The target is a core-binding (CB) domain-containing protein from Alphaproteobacteria.

Target sequence: MTHEKFSPLRERMIEDLRIHGMGDKAQKAHIRAIKHFAGFLKRSPDTATPDDLRAYRLHMTDREVTPPTYNARIMALWFLFGKICGREDL

Starting minibinder: LYKLLKKFFKKLLKRVKGNKEIQKIVKEIEKLLKSTKDPKKAQYKLGDLAFERMLKVKDKDKAFEVMKEIVKEVDKAVAKMKDDDDQ

Here is the predicted structure of the unmutated complex.
Amino acid sequence: MTHEKFSPLRERMIEDLRIHGMGDKAQKAHIRAIKHFAGFLKRSPDTATPDDLRAYRLHMTDREVTPPTYNARIMALWFLFGKICGREDL
Amino acid sequence: LYKLLKKFFKKLLKRVKGNKEIQKIVKEIEKLLKSTKDPKKAQYKLGDLAFERMLKVKDKDKAFEVMKEIVKEVDKAVAKMKDDDDQ
Repeated sequence: MTHEKFSPLRERMIEDLRIHGMGDKAQKAHIRAIKHFAGFLKRSPDTATPDDLRAYRLHMTDREVTPPTYNARIMALWFLFGKICGREDL
Repeated sequence: LYKLLKKFFKKLLKRVKGNKEIQKIVKEIEKLLKSTKDPKKAQYKLGDLAFERMLKVKDKDKAFEVMKEIVKEVDKAVAKMKDDDDQ
């Protein structure tokens, strides 16, 4: 599995969240959201494709994830992919 | 839902007046919330629009800050609507 590659990305996310003044609770919430996505993906998050993100959004809708949880996960994914990774293609 | 958010959006649009890219996104969200009657559908649509628009914004730090605030206020407004319905 690709969990080893997730660790460097996780550390970078924690650093950037602290730069934005986010407390421990918010940091943990973002990490949990990314772990949930990684569990769905079964690959390193940095290998995600637009189709993977679409499938994940459908997965959450099919599982009837509540709107606040859905949006918290979306914001965490944006922070990881948009802010940290620069993946504007997603 | 939008009725509870009117003052919030008025203040927010003033705050982002100098940032045309973010102002455009905020106006798009405001229109979405005006046009979507079901609060639950509006919440899901908000998340989808935020993800798609925010990936491409130039000022990502400001966009993240603004979007976090909008999602928080929408969640509060929907929760308030549920409490009112329970009475």

All structures, and every gain or loss in binding, were computed, and none was checked by experiment.

The first variant changed D to N at position 48, E to D at 52, L to E at 55 and K to N at 60. It scored level with the starting design, which remained the incumbent. On binder helix 3, N48 gave up the salt bridge to target R57 but kept the hydrogen bond to Y70, while D52 still paired with R57. Binder E55 lost the leucine's packing on target W78 and L90. On helix 4, N60 lost a salt bridge to target E88 but hydrogen-bonded to W78. New packing on W78 from binder A50, A63 and M67 may have offset the losses.

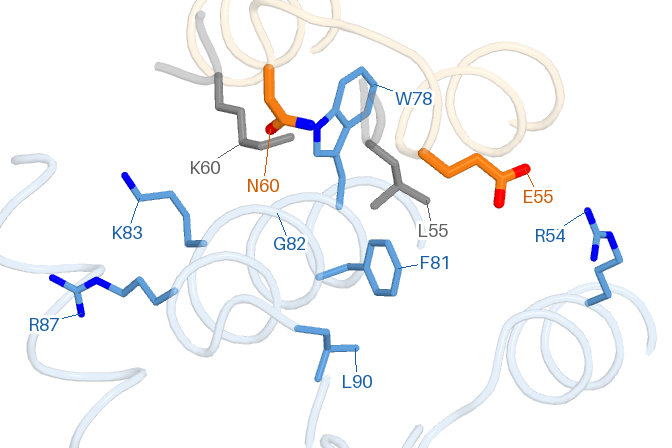
K to N at 60 and L to E at 55 near target W78, K83 and L90, with old side chains gray, new ones orange and target residues blue. These views use one predicted model apiece and draw its polar contacts as dashes; the text follows the consensus of the predictions, so the two can differ.

Next came L to K at position 13, P to I at 39 and V to I at 71. Predicted affinity was essentially unchanged, and the edits were dropped. Binder positions 13 and 39 made no lasting contact with the target. On helix 4, V71 had only grazed target N71, and the larger isoleucine packed against both N71 and M75, to no evident benefit.

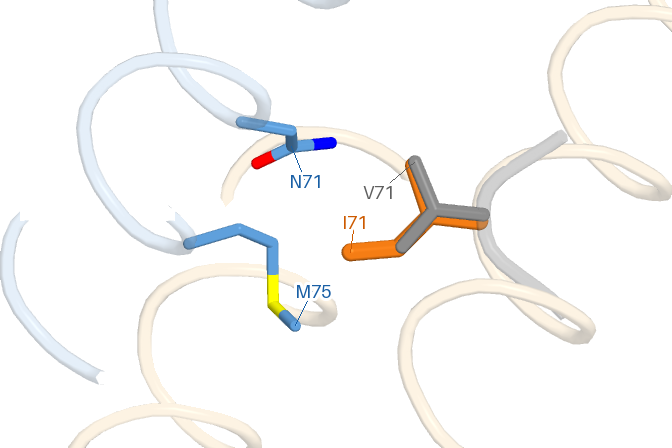
V to I at 71, with target N71 and M75.

A variant with L to Y at position 4, M to Q at 67 and D to N at 75 scored above the incumbent and replaced it. Binder Y4 lay away from the interface, and N75 touched target P68 more lightly than the aspartate had. On helix 4, residue 67 moved its packing from target M75 to W78. Binder A63 also settled on W78, F64 reached target H20, and V71 met M75. This closer fit of helix 4 may explain the gain, though no single edit could be credited.

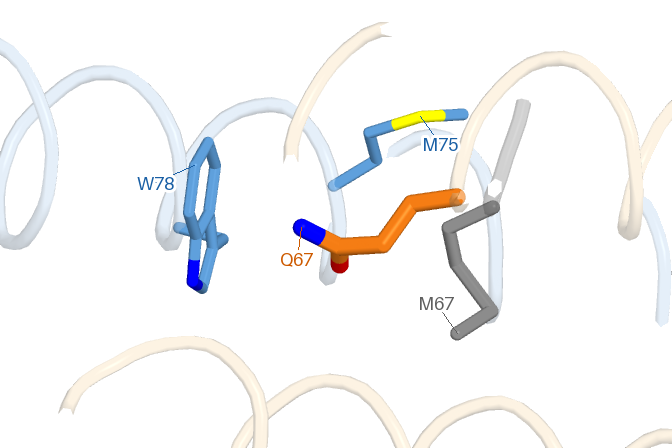
M to Q at 67, with target M75 and W78.

With D to L at position 48, A to E at 63 and E to H at 65, the modelled interface deteriorated sharply. No reliable binding arrangement emerged, so only the old contacts offered clues. Binder D48 had bonded to target R57 and Y70, which a leucine side chain cannot do. The edit at 63 placed a charge where a methyl group had rested on target W78, and that at 65 replaced a hydrogen-bond partner of target H20. Any of these could have contributed.

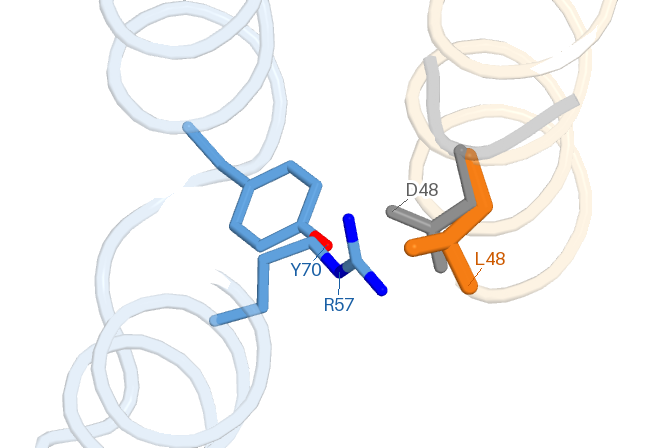
D to L at 48, with target R57 and Y70.

Changing Q to W at position 43 and Q to I at 67 was expected to reduce affinity greatly. On helix 3, binder Q43 had packed on target P67 and made a backbone hydrogen bond with N71. Tryptophan covered P67 and P68 but lost that bond. Although binder I67 touched target M75 and W78, the salt bridge from binder K60 to target E88 disappeared, as did some packing elsewhere. The added bulk may have shifted how the helices sat.

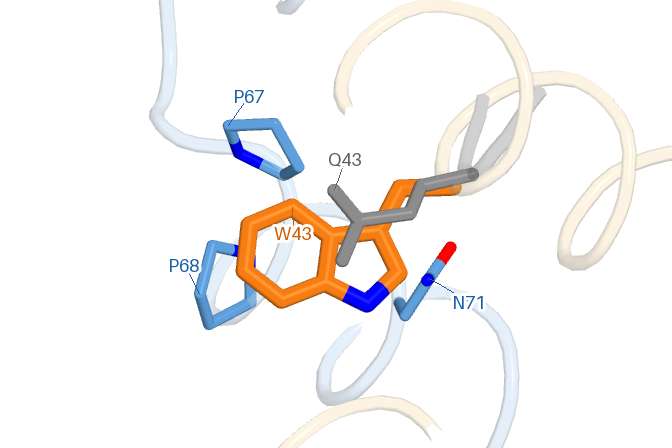
Q to W at 43, with target P67, P68 and N71.

The variant carrying K to N at position 56, D to T at 61 and K to Y at 68 was predicted to bind more weakly. Binder K56 had hydrogen-bonded to the backbone of target E88, which the shorter asparagine scarcely reached. Binder T61 held on to target H20 but lost the salt bridge to K83, while Y68 packed on target M22 and M75 just as lysine had. Polar contacts were thus given up with little in return, a possible reason for the decline.

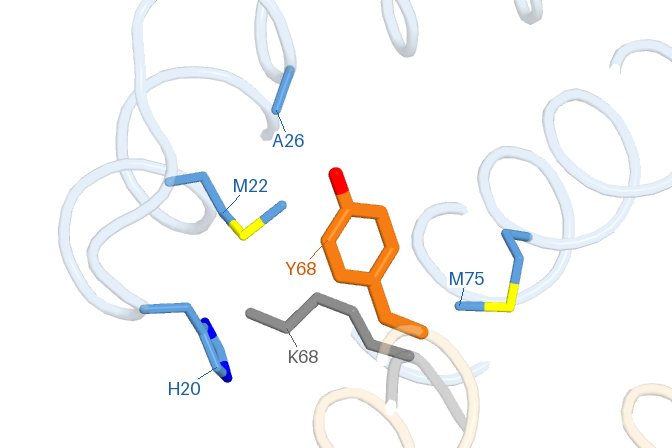
K to Y at 68, with target H20, M22 and M75.

Q to A at position 43, E to S at 65 and Q to N at 67 together scored far below the incumbent. Binder A43 preserved the contacts with target P67 and N71, so the contacts showed no fault there. On helix 4, however, S65 lost the hydrogen bond to target H20, and N67 left W78 and only brushed M75. These shorter side chains probably fell short of their partners, and both also favor a helix less than those they replaced.

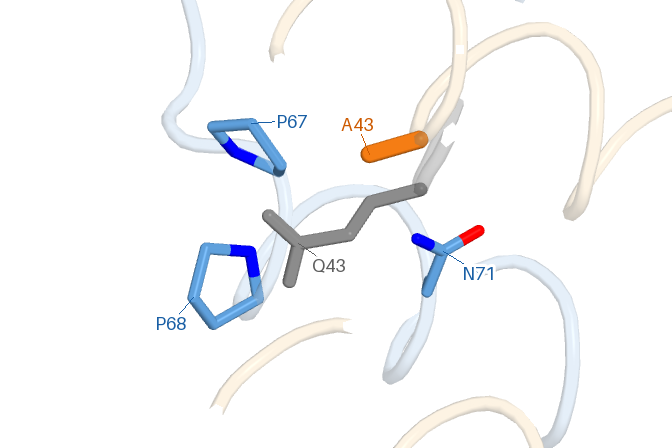
Q to A at 43, with target P67, P68 and N71.

Predicted affinity fell steeply with L to A at position 55 and V to R at 71. Binder A55 made only glancing contacts where leucine had packed on target W78 and L90. Binder R71 touched target N71, A72 and M75, but binder Q67 came off W78. Since glutamate at 55 had lost the leucine's packing without an overall penalty, a large charged residue against M75 was at least as plausible a cause.

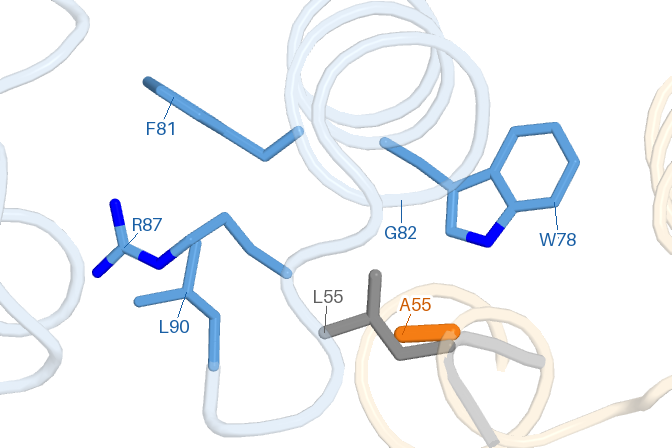
L to A at 55, with target W78, R87 and L90.

Another variant combined L to K at position 13, S to K at 35, Q to W at 67 and V to A at 78. The modelled interface improved greatly, and this became the incumbent. Of the edited residues, only 67 contacted the target. Where glutamine had touched W78 alone, the broad indole ring spread over target I74, M75 and W78, a hydrophobic patch well suited to an aromatic side chain. That was the likeliest source of the gain, although it was not isolated. Binder G47 also gained a backbone hydrogen bond with target N71. The gain came even though binder E52 lost its salt bridge to target R57 and binder D61 drew near the like-charged target D16.

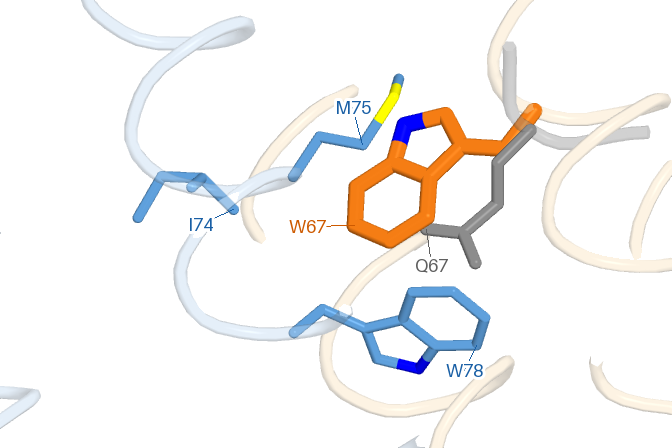
Q to W at 67, with target I74, M75 and W78.

After D to W at position 48 and M to Q at 54, the design was predicted to bind much more weakly. Binder Q54 kept methionine's contacts with target W78. Binder W48 packed on target L53 and R57 but lost both the salt bridge to R57 and the hydrogen bond to Y70. Alongside the earlier asparagine and leucine variants, this suggested that position 48 suited a small polar residue able to bond with Y70.

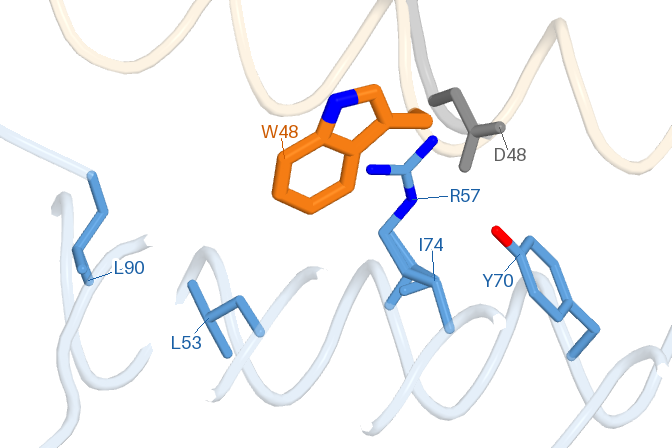
D to W at 48, with target L53, R57 and Y70.

The edits I to T at position 25, W to M at 67, V to I at 71 and A to V at 79 scored well below the incumbent, a large drop. Binder positions 25 and 79 were outside the interface, though they could have affected the fold, and I71 made the same contacts as valine. Binder M67 retained target M75 but lost I74 and W78, and binder E65 lost its bond to target H20. The result supported the inference that the indole at 67 mattered.

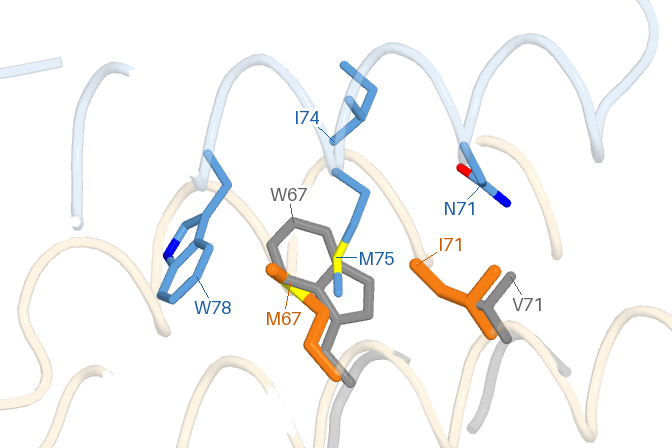
W to M at 67 and V to I at 71, with target N71, I74, M75 and W78.

Replacing Q with I at position 43 and D with A at 61 was expected to reduce affinity severely, and no complex could be modelled with confidence. Binder Q43 had sat against target P67 and N71, and a β-branched residue may have fitted poorly there. Alanine at 61 could supply neither the hydrogen bond to target H20 nor the salt bridge to K83. The two effects could not be separated.

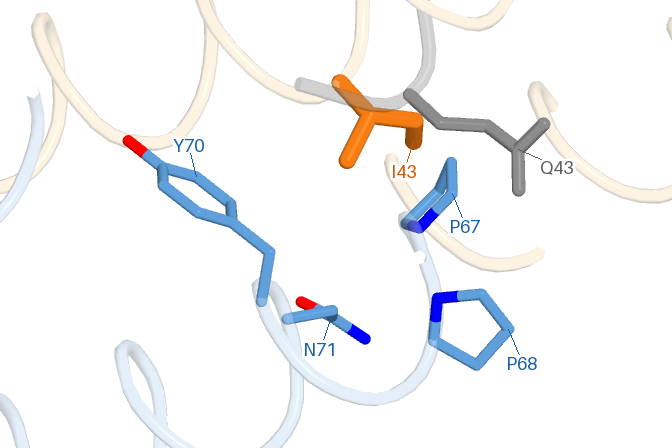
Q to I at 43, with target P67 and N71.

The modelled interface deteriorated with L to I at position 55 and A to V at 63. Binder I55 stayed on target W78 but traded L90 for G82, R87 and E88, and V63 still packed on W78. The contacts did not clearly account for the decline. Both new residues are β-branched, however, and may have been less comfortable in helices pressed against W78.

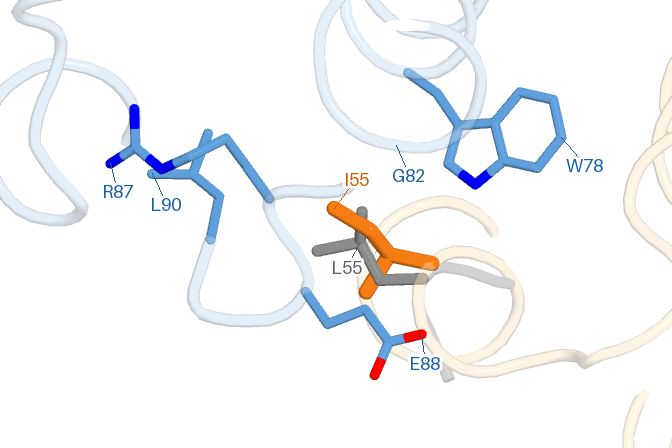
L to I at 55, with target W78, G82, R87, E88 and L90.

A variant with F to W at position 64, W to M at 67 and V to I at 71 was predicted to bind far more weakly. Binder F64 had nestled among target H20, H30, M75, W78 and F79, and tryptophan kept all but H20. Binder M67 again lost target I74 and W78, while I71 matched valine's contacts. A larger ring at 64 apparently could not make up for removing the one at 67.

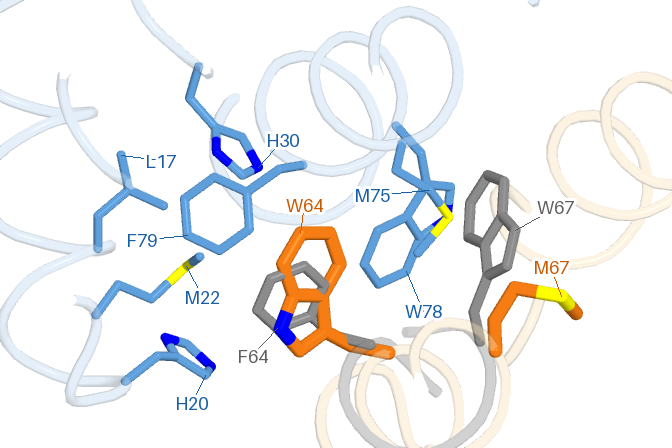
F to W at 64 and W to M at 67, with target H20, H30, M75, W78 and F79.

L to M at position 1 and D to H at 61 were expected to enhance affinity, and the variant became the incumbent. Binder residue 1 had no stable target contact. H61 kept the hydrogen bond and packing with target H20, and shed both the salt bridge to K83 and the repulsive approach to D16. Relief of that repulsion may have helped. Because the earlier threonine variant also kept H20 yet scored lower, the imidazole's shape may have mattered too.

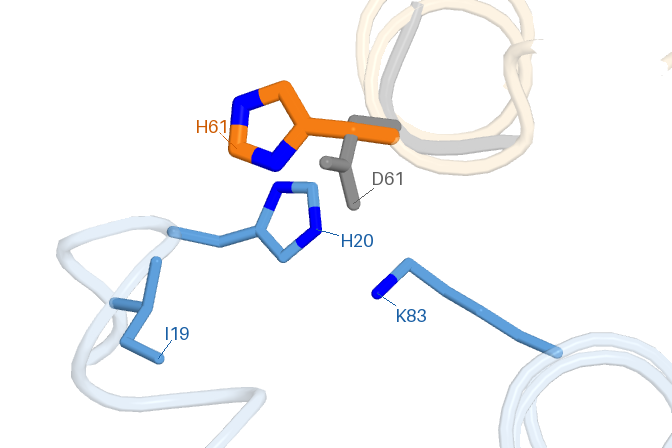
D to H at 61, with target H20 and K83.

A further variant changed L to Q at position 46, L to A at 55, F to L at 64 and K to R at 68. It scored below the incumbent. Binder residue 46 only skimmed target N71 before and after. Binder A55 lost target E88 and L90 and hardly touched W78, and the smaller L64 lost target H20 and M22. Binder R68 added target A26 and M75, but this apparently did not compensate for thinner packing elsewhere, including that of binder F51 on target L77 and L90.

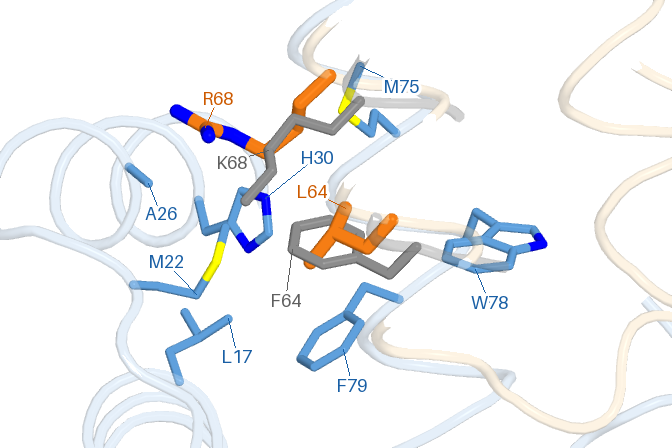
F to L at 64 and K to R at 68, with target M22, A26, H30 and M75.

The best design was therefore the variant that introduced H61. It scored far above the start, with a confidently modelled interface, and carried the accumulated edits M1, Y4, K13, K35, H61, W67, N75 and A78.

Final sequence: MYKYLKKFFKKLKKRVKGNKEIQKIVKEIEKLLKKTKDPKKAQYKLGDLAFERMLKVKDKHKAFEVWKEIVKEVNKAAAKMKDDDDQ

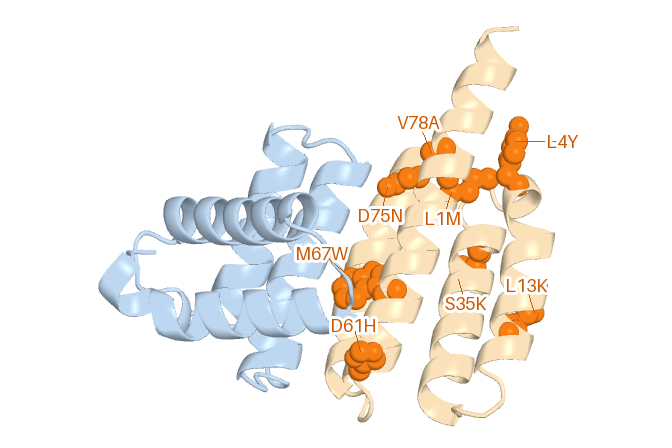
The final complex, with the target pale blue, the binder pale orange and side chains that differ from the start as orange spheres.

The predictions favored a binder whose helices 3 and 4 covered the target's hydrophobic surface around I74, M75, W78 and F79. Aromatic residues formed the center of that contact: binder F51, F64 and especially W67. Beside them, the favored designs kept leucine at 55, alanine at 63 and valine at 71, where isoleucine also appeared tolerable. At the rim, the predictions favored a small polar residue at binder 48 facing target R57 and Y70, glutamine at 43 by target P67 and N71, and histidine at 61 with glutamate at 65 around target H20. Individual salt bridges seemed more expendable than hydrogen bonds to Y70 and H20.

Most edits were tested in groups, so the cautions remain inferences. The predictions disfavored hydrophobic residues at binder 48, replacing Q43 or F64, giving up the indole at 67, alanine or isoleucine at 55, larger side chains at 63, and arginine at 71.